Student: A helical glutamate, hydrogen-bonded to a nanobody's CDR2 loop, marks this site on UPF0102 protein EDD75_1061 from the Terrabacteria group.

The target is: MPDARRRRGAEAEALAAAYLKRKGYQILARNYRCRYGEIDLIAIDQGTLVFVEVRAKSSLHFGTPQESVGYKKQQKLREVARYYLANEWRRGSPCRFDVVAVQFDRESGEMKDLEHIENAF

The starting nanobody is: QVQLQESGGGLVQAGGSLRLSCVASGRTSSSDVYVWFRQAPGKERKFVAAIGSSLILYAESVKGRFTISRDNAKNTVHLQMNSLKPEDTAVYYCHSESLYSVDDYWGKGTQVTVSS

Folding the sequences together gives this model.
């Protein structure tokens, strides 16, 4: 069994997926992996391919897109996205990178907040 | 495939209580995340509450009044709704989200009507 931190991360990703589906997105893949890394969620929103990083935090949320995902992580996500477009999607679509931030209360384990940041980088 | 069936809706006076149930059948997992959404006439579906094995979340508008719980042995999720208000009037939908696949499932909904 995965430990509590891994399970909490997986549940944050599932909740992010449910949230995006409520907004009309279709989830195409979860935890997509290739030799360049992985992307938490891949979705499509009215023809736009959306690559989503899900962040789980146990502290106060101060969210800006720059503070949510560092530059090196952004570049790694772009490499994985490029691979996905070339190998899995194989068609011309506009794309973007979103962040979904989920804040948990460290003691209770309850989720306190969810924020969806479109075009985060 | 997972099938979800909601029950427990109905007409209730403001200040009253209702308990919704969502029974999951088919290929279910105790690690799935279940979410209640609600949809008022002419409006978009809105998040109400979610439960997983280590996750519980409530919309701000229902905190302190609604309690989500699950009984994995019966594959059932409950939403206890207390101190109901007319603005809680909506069709309530049960939604199941897998941790490890893109598959998702929705119930047909159950009507809750809160009268003054």
């Amino acid at each position: 069994m995965p430990d509590a931190r891994r399970r909490r991360g997986a549940e944050a990703e599932a909740l992010a997926a449910a949230y995006l589906k409520r907004k009309g997105y279709q989830i195409l893949a979860r935890n997509y992996r290739c030799r360049y890394g992985e992307i938490d969620l891949i979705a499509i929103d009215q023809g736009t391919l959306v690559f989503v990083e899900v962040r789980a935090k146990s502290s106060l949320h101060f969210g800006t897109p720059q503070e949510s995902v560092g530059y090196k992580k952004q570049q790694k996500l772009r490499e994985v996205a490029r691979y996905y477009l070339a190998n899995e999607w194989r068609r011309g679509s506009p794309c973007r990178f979103d962040v979904v931030a989920v804040q948990f209360d460290r003691e209770s384990g309850e989720m306190k907040d969810l924020e969806h940041i479109e075009n985060a980088f | 495939q997972v099938q979800l069936q909601e029950s427990g809706g109905g007409l209730v006076q403001a200040g009253g209580s209702l308990r919704l149930s969502c029974v999951a059948s088919g290929r279910t997992s105790s690690s799935d995340v279940y979410v209640w959404f609600r949809q008022a006439p002419g409006k978009e579906r809105k998040f109400v509450a979610a439960i997983g094995s280590s996750l519980i979340l409530y919309a701000e508008s229902v905190k302190g009044r609604f309690t989500i719980s699950r009984d994995n042995a019966k594959n059932t999720v409950h939403l206890q709704m207390n101190s109901l208000k007319p603005e809680d009037t909506a069709v309530y939908y049960c939604h199941s989200e897998s941790l490890y696949s893109v598959d998702d499932y929705w119930g047909k909904g159950t009507q809750v009507t809160v009268s003054s």

How do they meet?

Tutor: That glutamate is target E11. CDR2 also pairs backbones with target M111, while CDR3 reaches target K21 and R30. All the structures and binding outcomes here come from computation, and none is measured. Mutations are always in the binder, each made on the incumbent, the best design so far.

Student: What about S to Q at position 98 and V to D at position 102? S98 hydrogen-bonds to target R30, and V102 to target K21 while touching I27.

Tutor: The mutant is inferior by the score, with no reliable pose. A charge beside nonpolar target I27 may be costly.

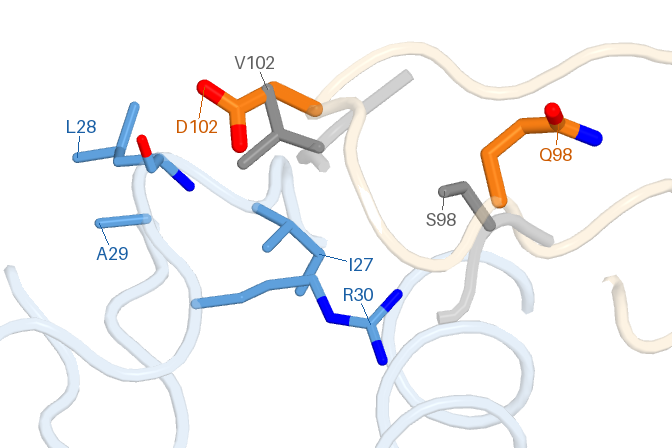
S to Q at position 98 and V to D at position 102, overlaid on the incumbent's pose near target I27 and R30, with old side chains gray, new ones orange and target residues blue. Only one of the repeated predictions is pictured each time, with dashes for its possible hydrogen bonds; the description keeps to bonds found in a majority of the models.

Student: And L to F at position 57, which touches target M111, with S to P at position 98, the partner of target R30?

Tutor: Inferior by the score, and its placement is uncertain. Proline could distort the CDR3 backbone that meets R30.

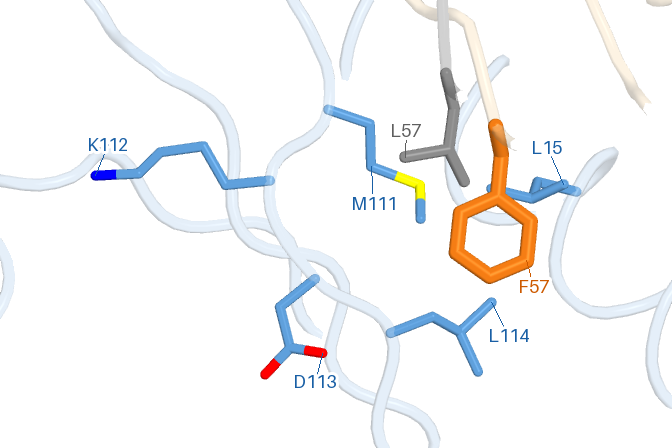
L to F at position 57, near target L15, M111 and L114.

Student: Take S to T at position 54 and L to W at position 57. The old residues hydrogen-bond to target E11 and touch M111, respectively.

Tutor: This is superior by the score and becomes the incumbent. T54 keeps the E11 bonds and adds packing against target R7 and R8, while W57 spans target L15, M111 and L114. Nearby, binder I56 gains a backbone bond to target G109, though binder E97 loses its salt bridge to target R30. Broader nonpolar coverage probably helps, but neither mutation is isolated.

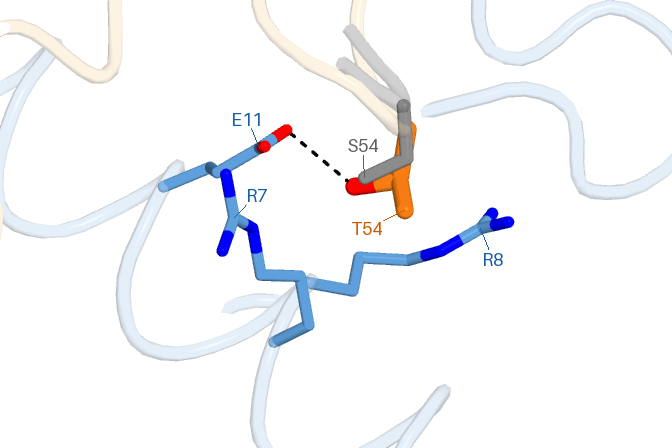
S to T at position 54, near target R7, R8 and E11.

Student: What of L to D at both positions 55 and 99? L55 lies against target R8, E11, A12, L15 and F104, and L99 against target A10 and E11.

Tutor: By the score it is far inferior, and no pose is dependable. Both mutations would replace nonpolar packing with negative charge beside E11, a likely repulsion.

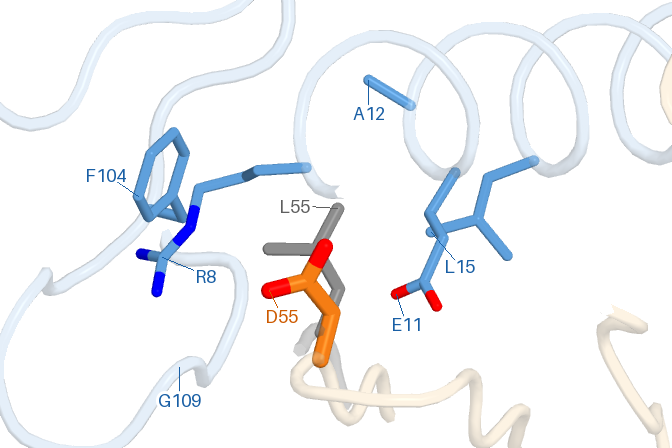
L to D at position 55, overlaid on the incumbent's pose near target E11, L15 and F104.

Student: Consider S to R at position 53 and E to L at position 97. S53 hydrogen-bonds to target R7 and E11, and E97 forms a salt bridge with target K21.

Tutor: That pair is inferior by the score. Its contacts are uncertain, but leucine cannot make the salt bridge, which may explain the loss.

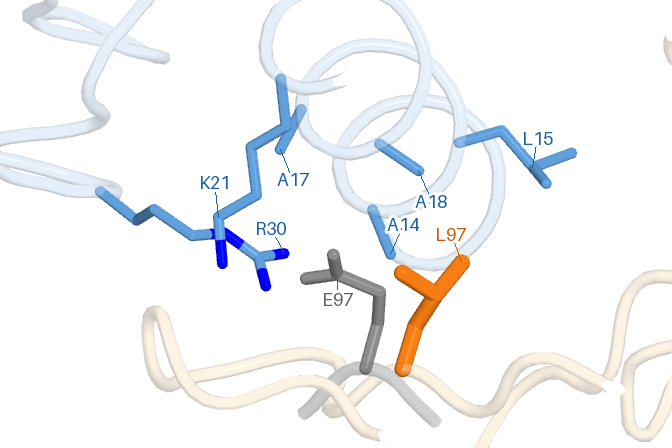
E to L at position 97, near target A18, K21 and R30.

Student: How about T to S at position 54 and V to I at position 102? T54 meets target R7, R8 and E11, and V102 meets target I27 and A29.

Tutor: Inferior by the score, without a trustworthy pose. One position loses a methyl group and the other gains one, so the fit may be sensitive at either.

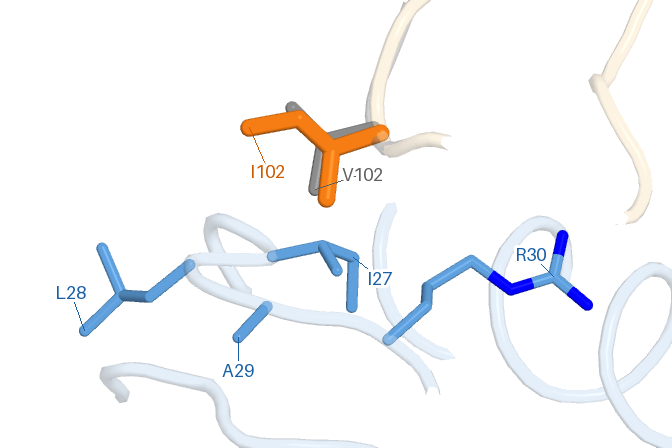
V to I at position 102, near target I27 and A29.

Student: And L to R at position 55, against target L15 and F104, with S to K at position 101, which grazes target R30?

Tutor: The score puts it far inferior, and its geometry is unresolved. Arginine plausibly suits that nonpolar patch poorly, and lysine could repel R30.

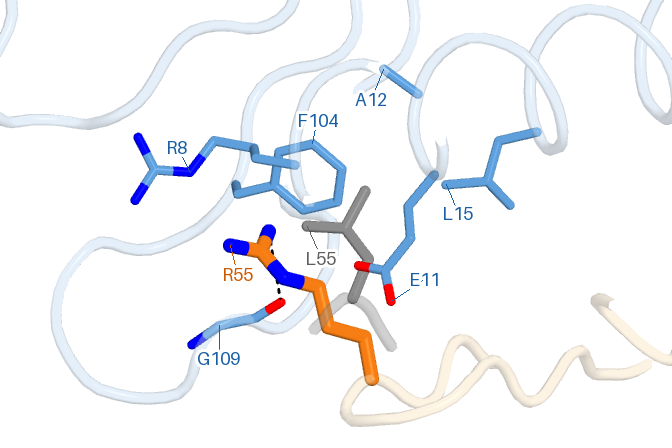
L to R at position 55, overlaid on the incumbent's pose near target R8, L15 and F104.

Student: What about S to Y at position 53, bonded to target R7 and E11, and S to D at position 101, at the edge of target R30?

Tutor: It is inferior by the score. No reliable pose shows whether aspartate reaches R30, and tyrosine may be too rigid and bulky beside E11.

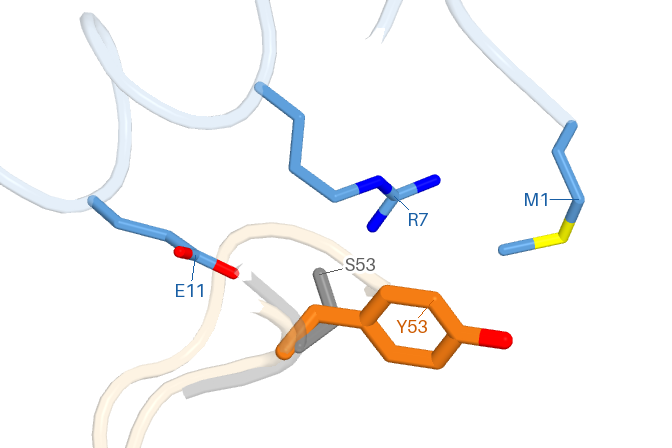
S to Y at position 53, near target R7 and E11.

Student: Take W to F at position 57 and E to Q at position 97. W57 covers target L15, M111 and L114, and E97 pairs with target K21.

Tutor: This mutant is inferior by the score and cannot be placed confidently. Both mutants that neutralize position 97 lose, suggesting its charge matters, though each carries another mutation.

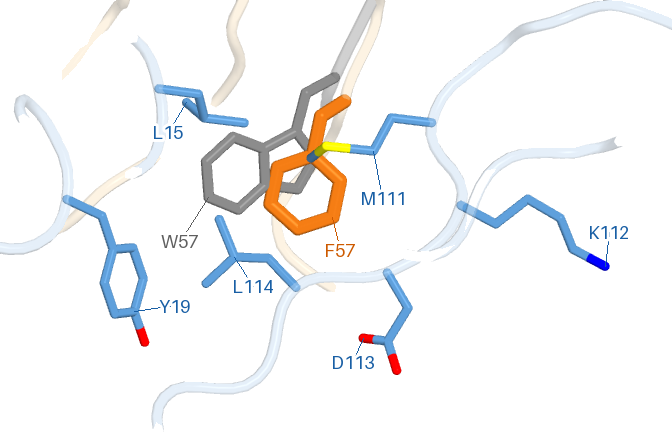
W to F at position 57, near target L15, M111 and L114.

Student: And G to S at position 52 with I to S at position 56? G52 brushes target E11, and I56 pairs backbones with target G109 and M111.

Tutor: Far inferior by the score, with no dependable pose. Serine can still make backbone bonds, so crowding at 52 or altered loop shape may be responsible.

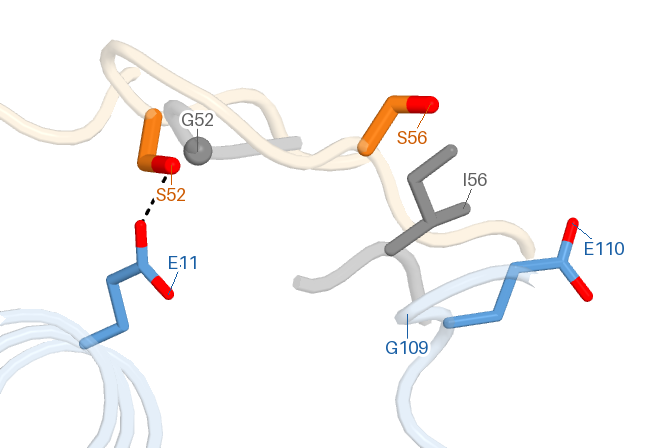
G to S at position 52 and I to S at position 56, near target E11, G109 and E110.

Student: What of G to Q at position 52, beside target E11, and L to F at position 99, against target A10 and E11?

Tutor: That is also far inferior by the score. The pose is uncertain, but both residues grow and could crowd the helix.

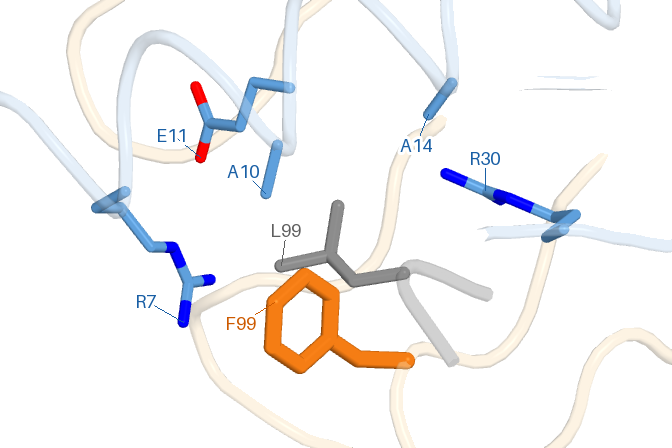
L to F at position 99, overlaid on the incumbent's pose near target A10, E11 and R30.

Student: Consider W to Q at position 57, on target L15, M111 and L114, and Y to A at position 58, on target E110.

Tutor: The result is far inferior by the score and lacks a credible pose. Removing both aromatic rings probably strips away useful packing.

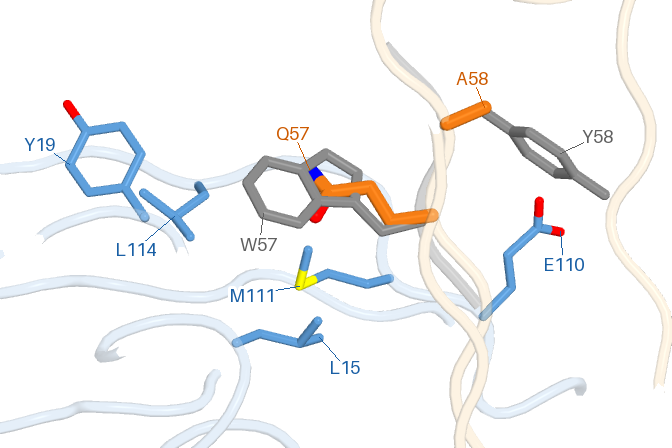
W to Q at position 57 and Y to A at position 58, near target L15, E110 and M111.

Student: How about T to P at position 54, bonded to target E11, with V to I at position 102, against target I27 and A29?

Tutor: By the score, far inferior, with contacts unresolved. Proline has neither a backbone NH nor a hydroxyl to offer E11. The earlier mutant with serine here also carries I102 and loses less, which implicates proline.

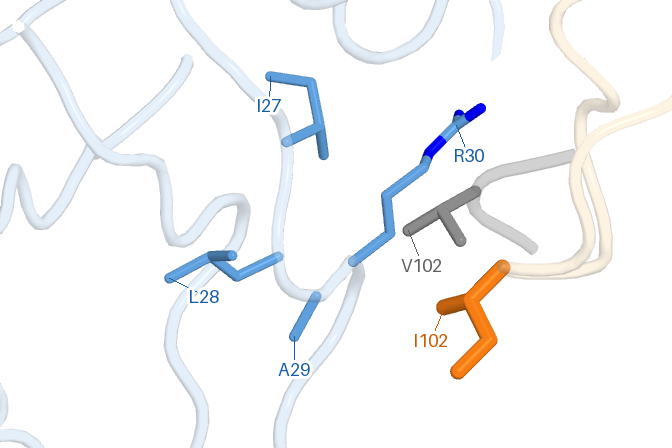
V to I at position 102, near target I27 and A29.

Student: And W to H at position 57, on target L15, M111 and L114, with L to V at position 99, on target A10 and E11?

Tutor: It is far inferior by the score, with no reliable placement. The smaller, more polar histidine may cover that patch poorly, though valine's share is not separable here.

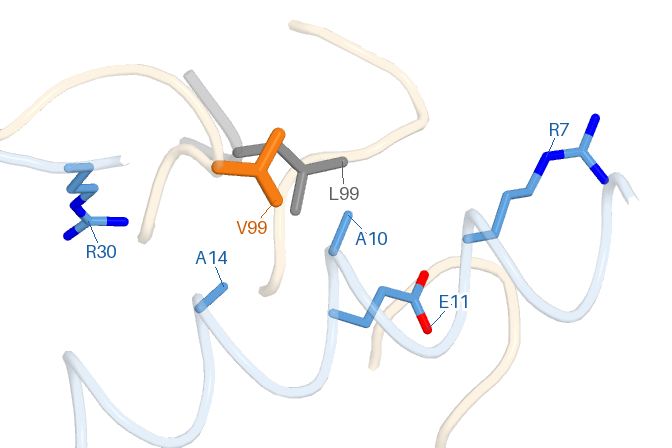
L to V at position 99, near target A10, E11 and R30.

Student: Take I to L at position 56, backbone-paired with target G109 and M111, and W to F at position 57, on that same patch.

Tutor: The pair is superior by the score, and both carry forward. L56 keeps only the M111 bond, and F57 touches target L15, M111 and K112. Binder F47 gains target L15, and binder E97 regains target R30. Phenylalanine appears in two inferior mutants as well, so its companion mutations seem to matter. The contacts leave leucine's contribution unexplained.

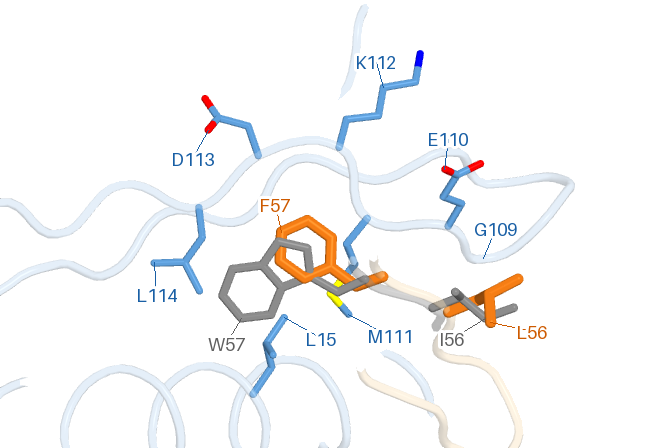
I to L at position 56 and W to F at position 57, near target L15, M111 and K112.

Student: What about S to R at position 53 and T to E at position 54? Both old residues hydrogen-bond to target E11, and S53 also to R7.

Tutor: Superior by the score, making this the incumbent. Both keep backbone bonds to E11. E54 lies along target A4, R7 and R8, and R53 rests against R7 despite their like charges. Glutamate may suit this basic stretch and offset the arginine, which earlier appears without it in an inferior mutant.

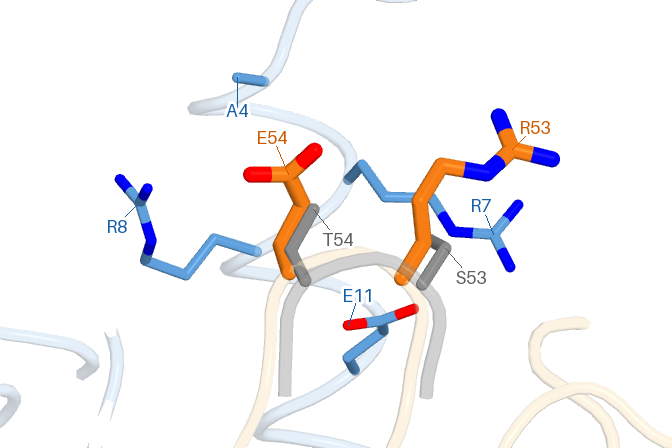
S to R at position 53 and T to E at position 54, near target A4, R7, R8 and E11.

Student: And E to T at position 54, along target A4, R7 and R8, with L to I at position 56, which meets target E110 and M111?

Tutor: That mutant is inferior by the score. T54 regains a side-chain bond to target E11 but loses the packing, while I56 makes the same contacts as leucine. This points toward position 54, although contacts elsewhere also disappear, including binder D32's salt bridge to target R7.

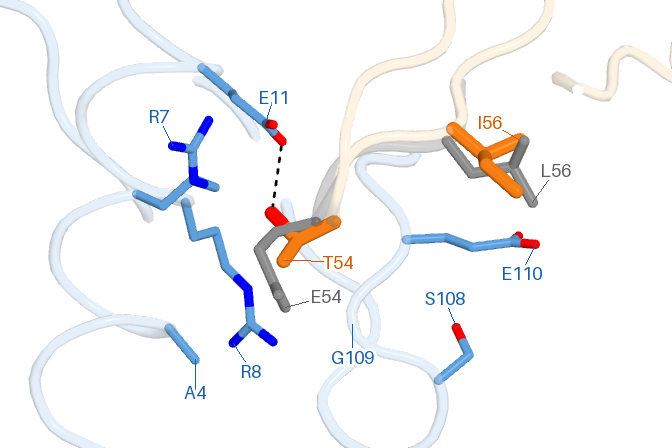
E to T at position 54 and L to I at position 56, near target R7, R8, E11 and E110.

Student: Consider L to V at position 99 and D to G at position 104. L99 touches target R7, A10 and E11, and D104 forms a salt bridge with target K21.

Tutor: It is far superior by the score, and both are kept. V99 touches target A10 and makes a backbone bond to R30, while G104 only skims K21. Binder E54 gains a salt bridge to target R7, and binder V35 and W106 reach target L15 and R22, respectively. Glycine may let CDR3 settle differently, outweighing the lost bridge. Valine also appears in a far inferior mutant, and neither mutation can take sole credit.

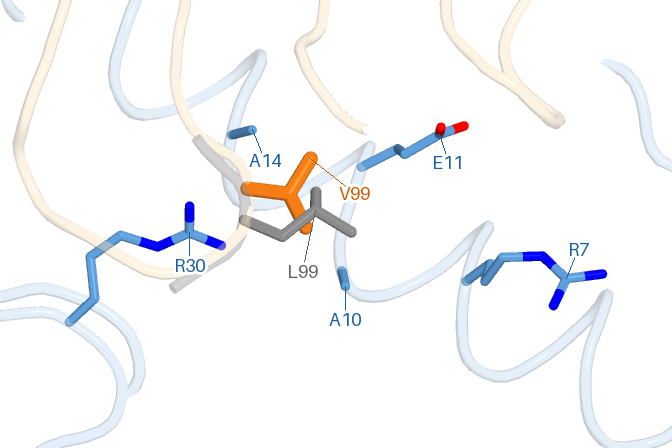
L to V at position 99, near target R7, A10 and R30.

Student: Which design is best overall?

Tutor: That one, far superior to the start by the score, with a confidently predicted interface. It carries R53, E54, L56, F57, V99 and G104.

Its sequence is: QVQLQESGGGLVQAGGSLRLSCVASGRTSSSDVYVWFRQAPGKERKFVAAIGRELLFYAESVKGRFTISRDNAKNTVHLQMNSLKPEDTAVYYCHSESVYSVDGYWGKGTQVTVSS

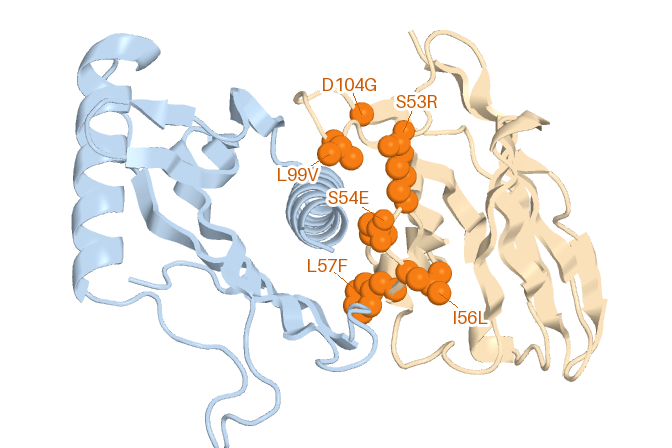
The final complex, with the target pale blue, the binder pale orange and side chains that differ from the start as orange spheres.

Student: What does this target want from a binder?

Tutor: The predictions favor a backbone at binder positions 53 to 55 that holds target E11, with glutamate at 54 beside target R7 and R8. They favor leucine at 55 and a nonpolar aromatic at 57 over target L15 and M111. In CDR3, they favor an acid at 97 for target K21, compact valines at 99 and 102 against target A10 and I27, and glycine at 104 alongside V99.

Because the mutations come in pairs, the cautions are inferences: avoid charge at 55, polar replacements at 57, proline at 54 or 98, a neutral residue at 97, and anything larger than glycine at 52.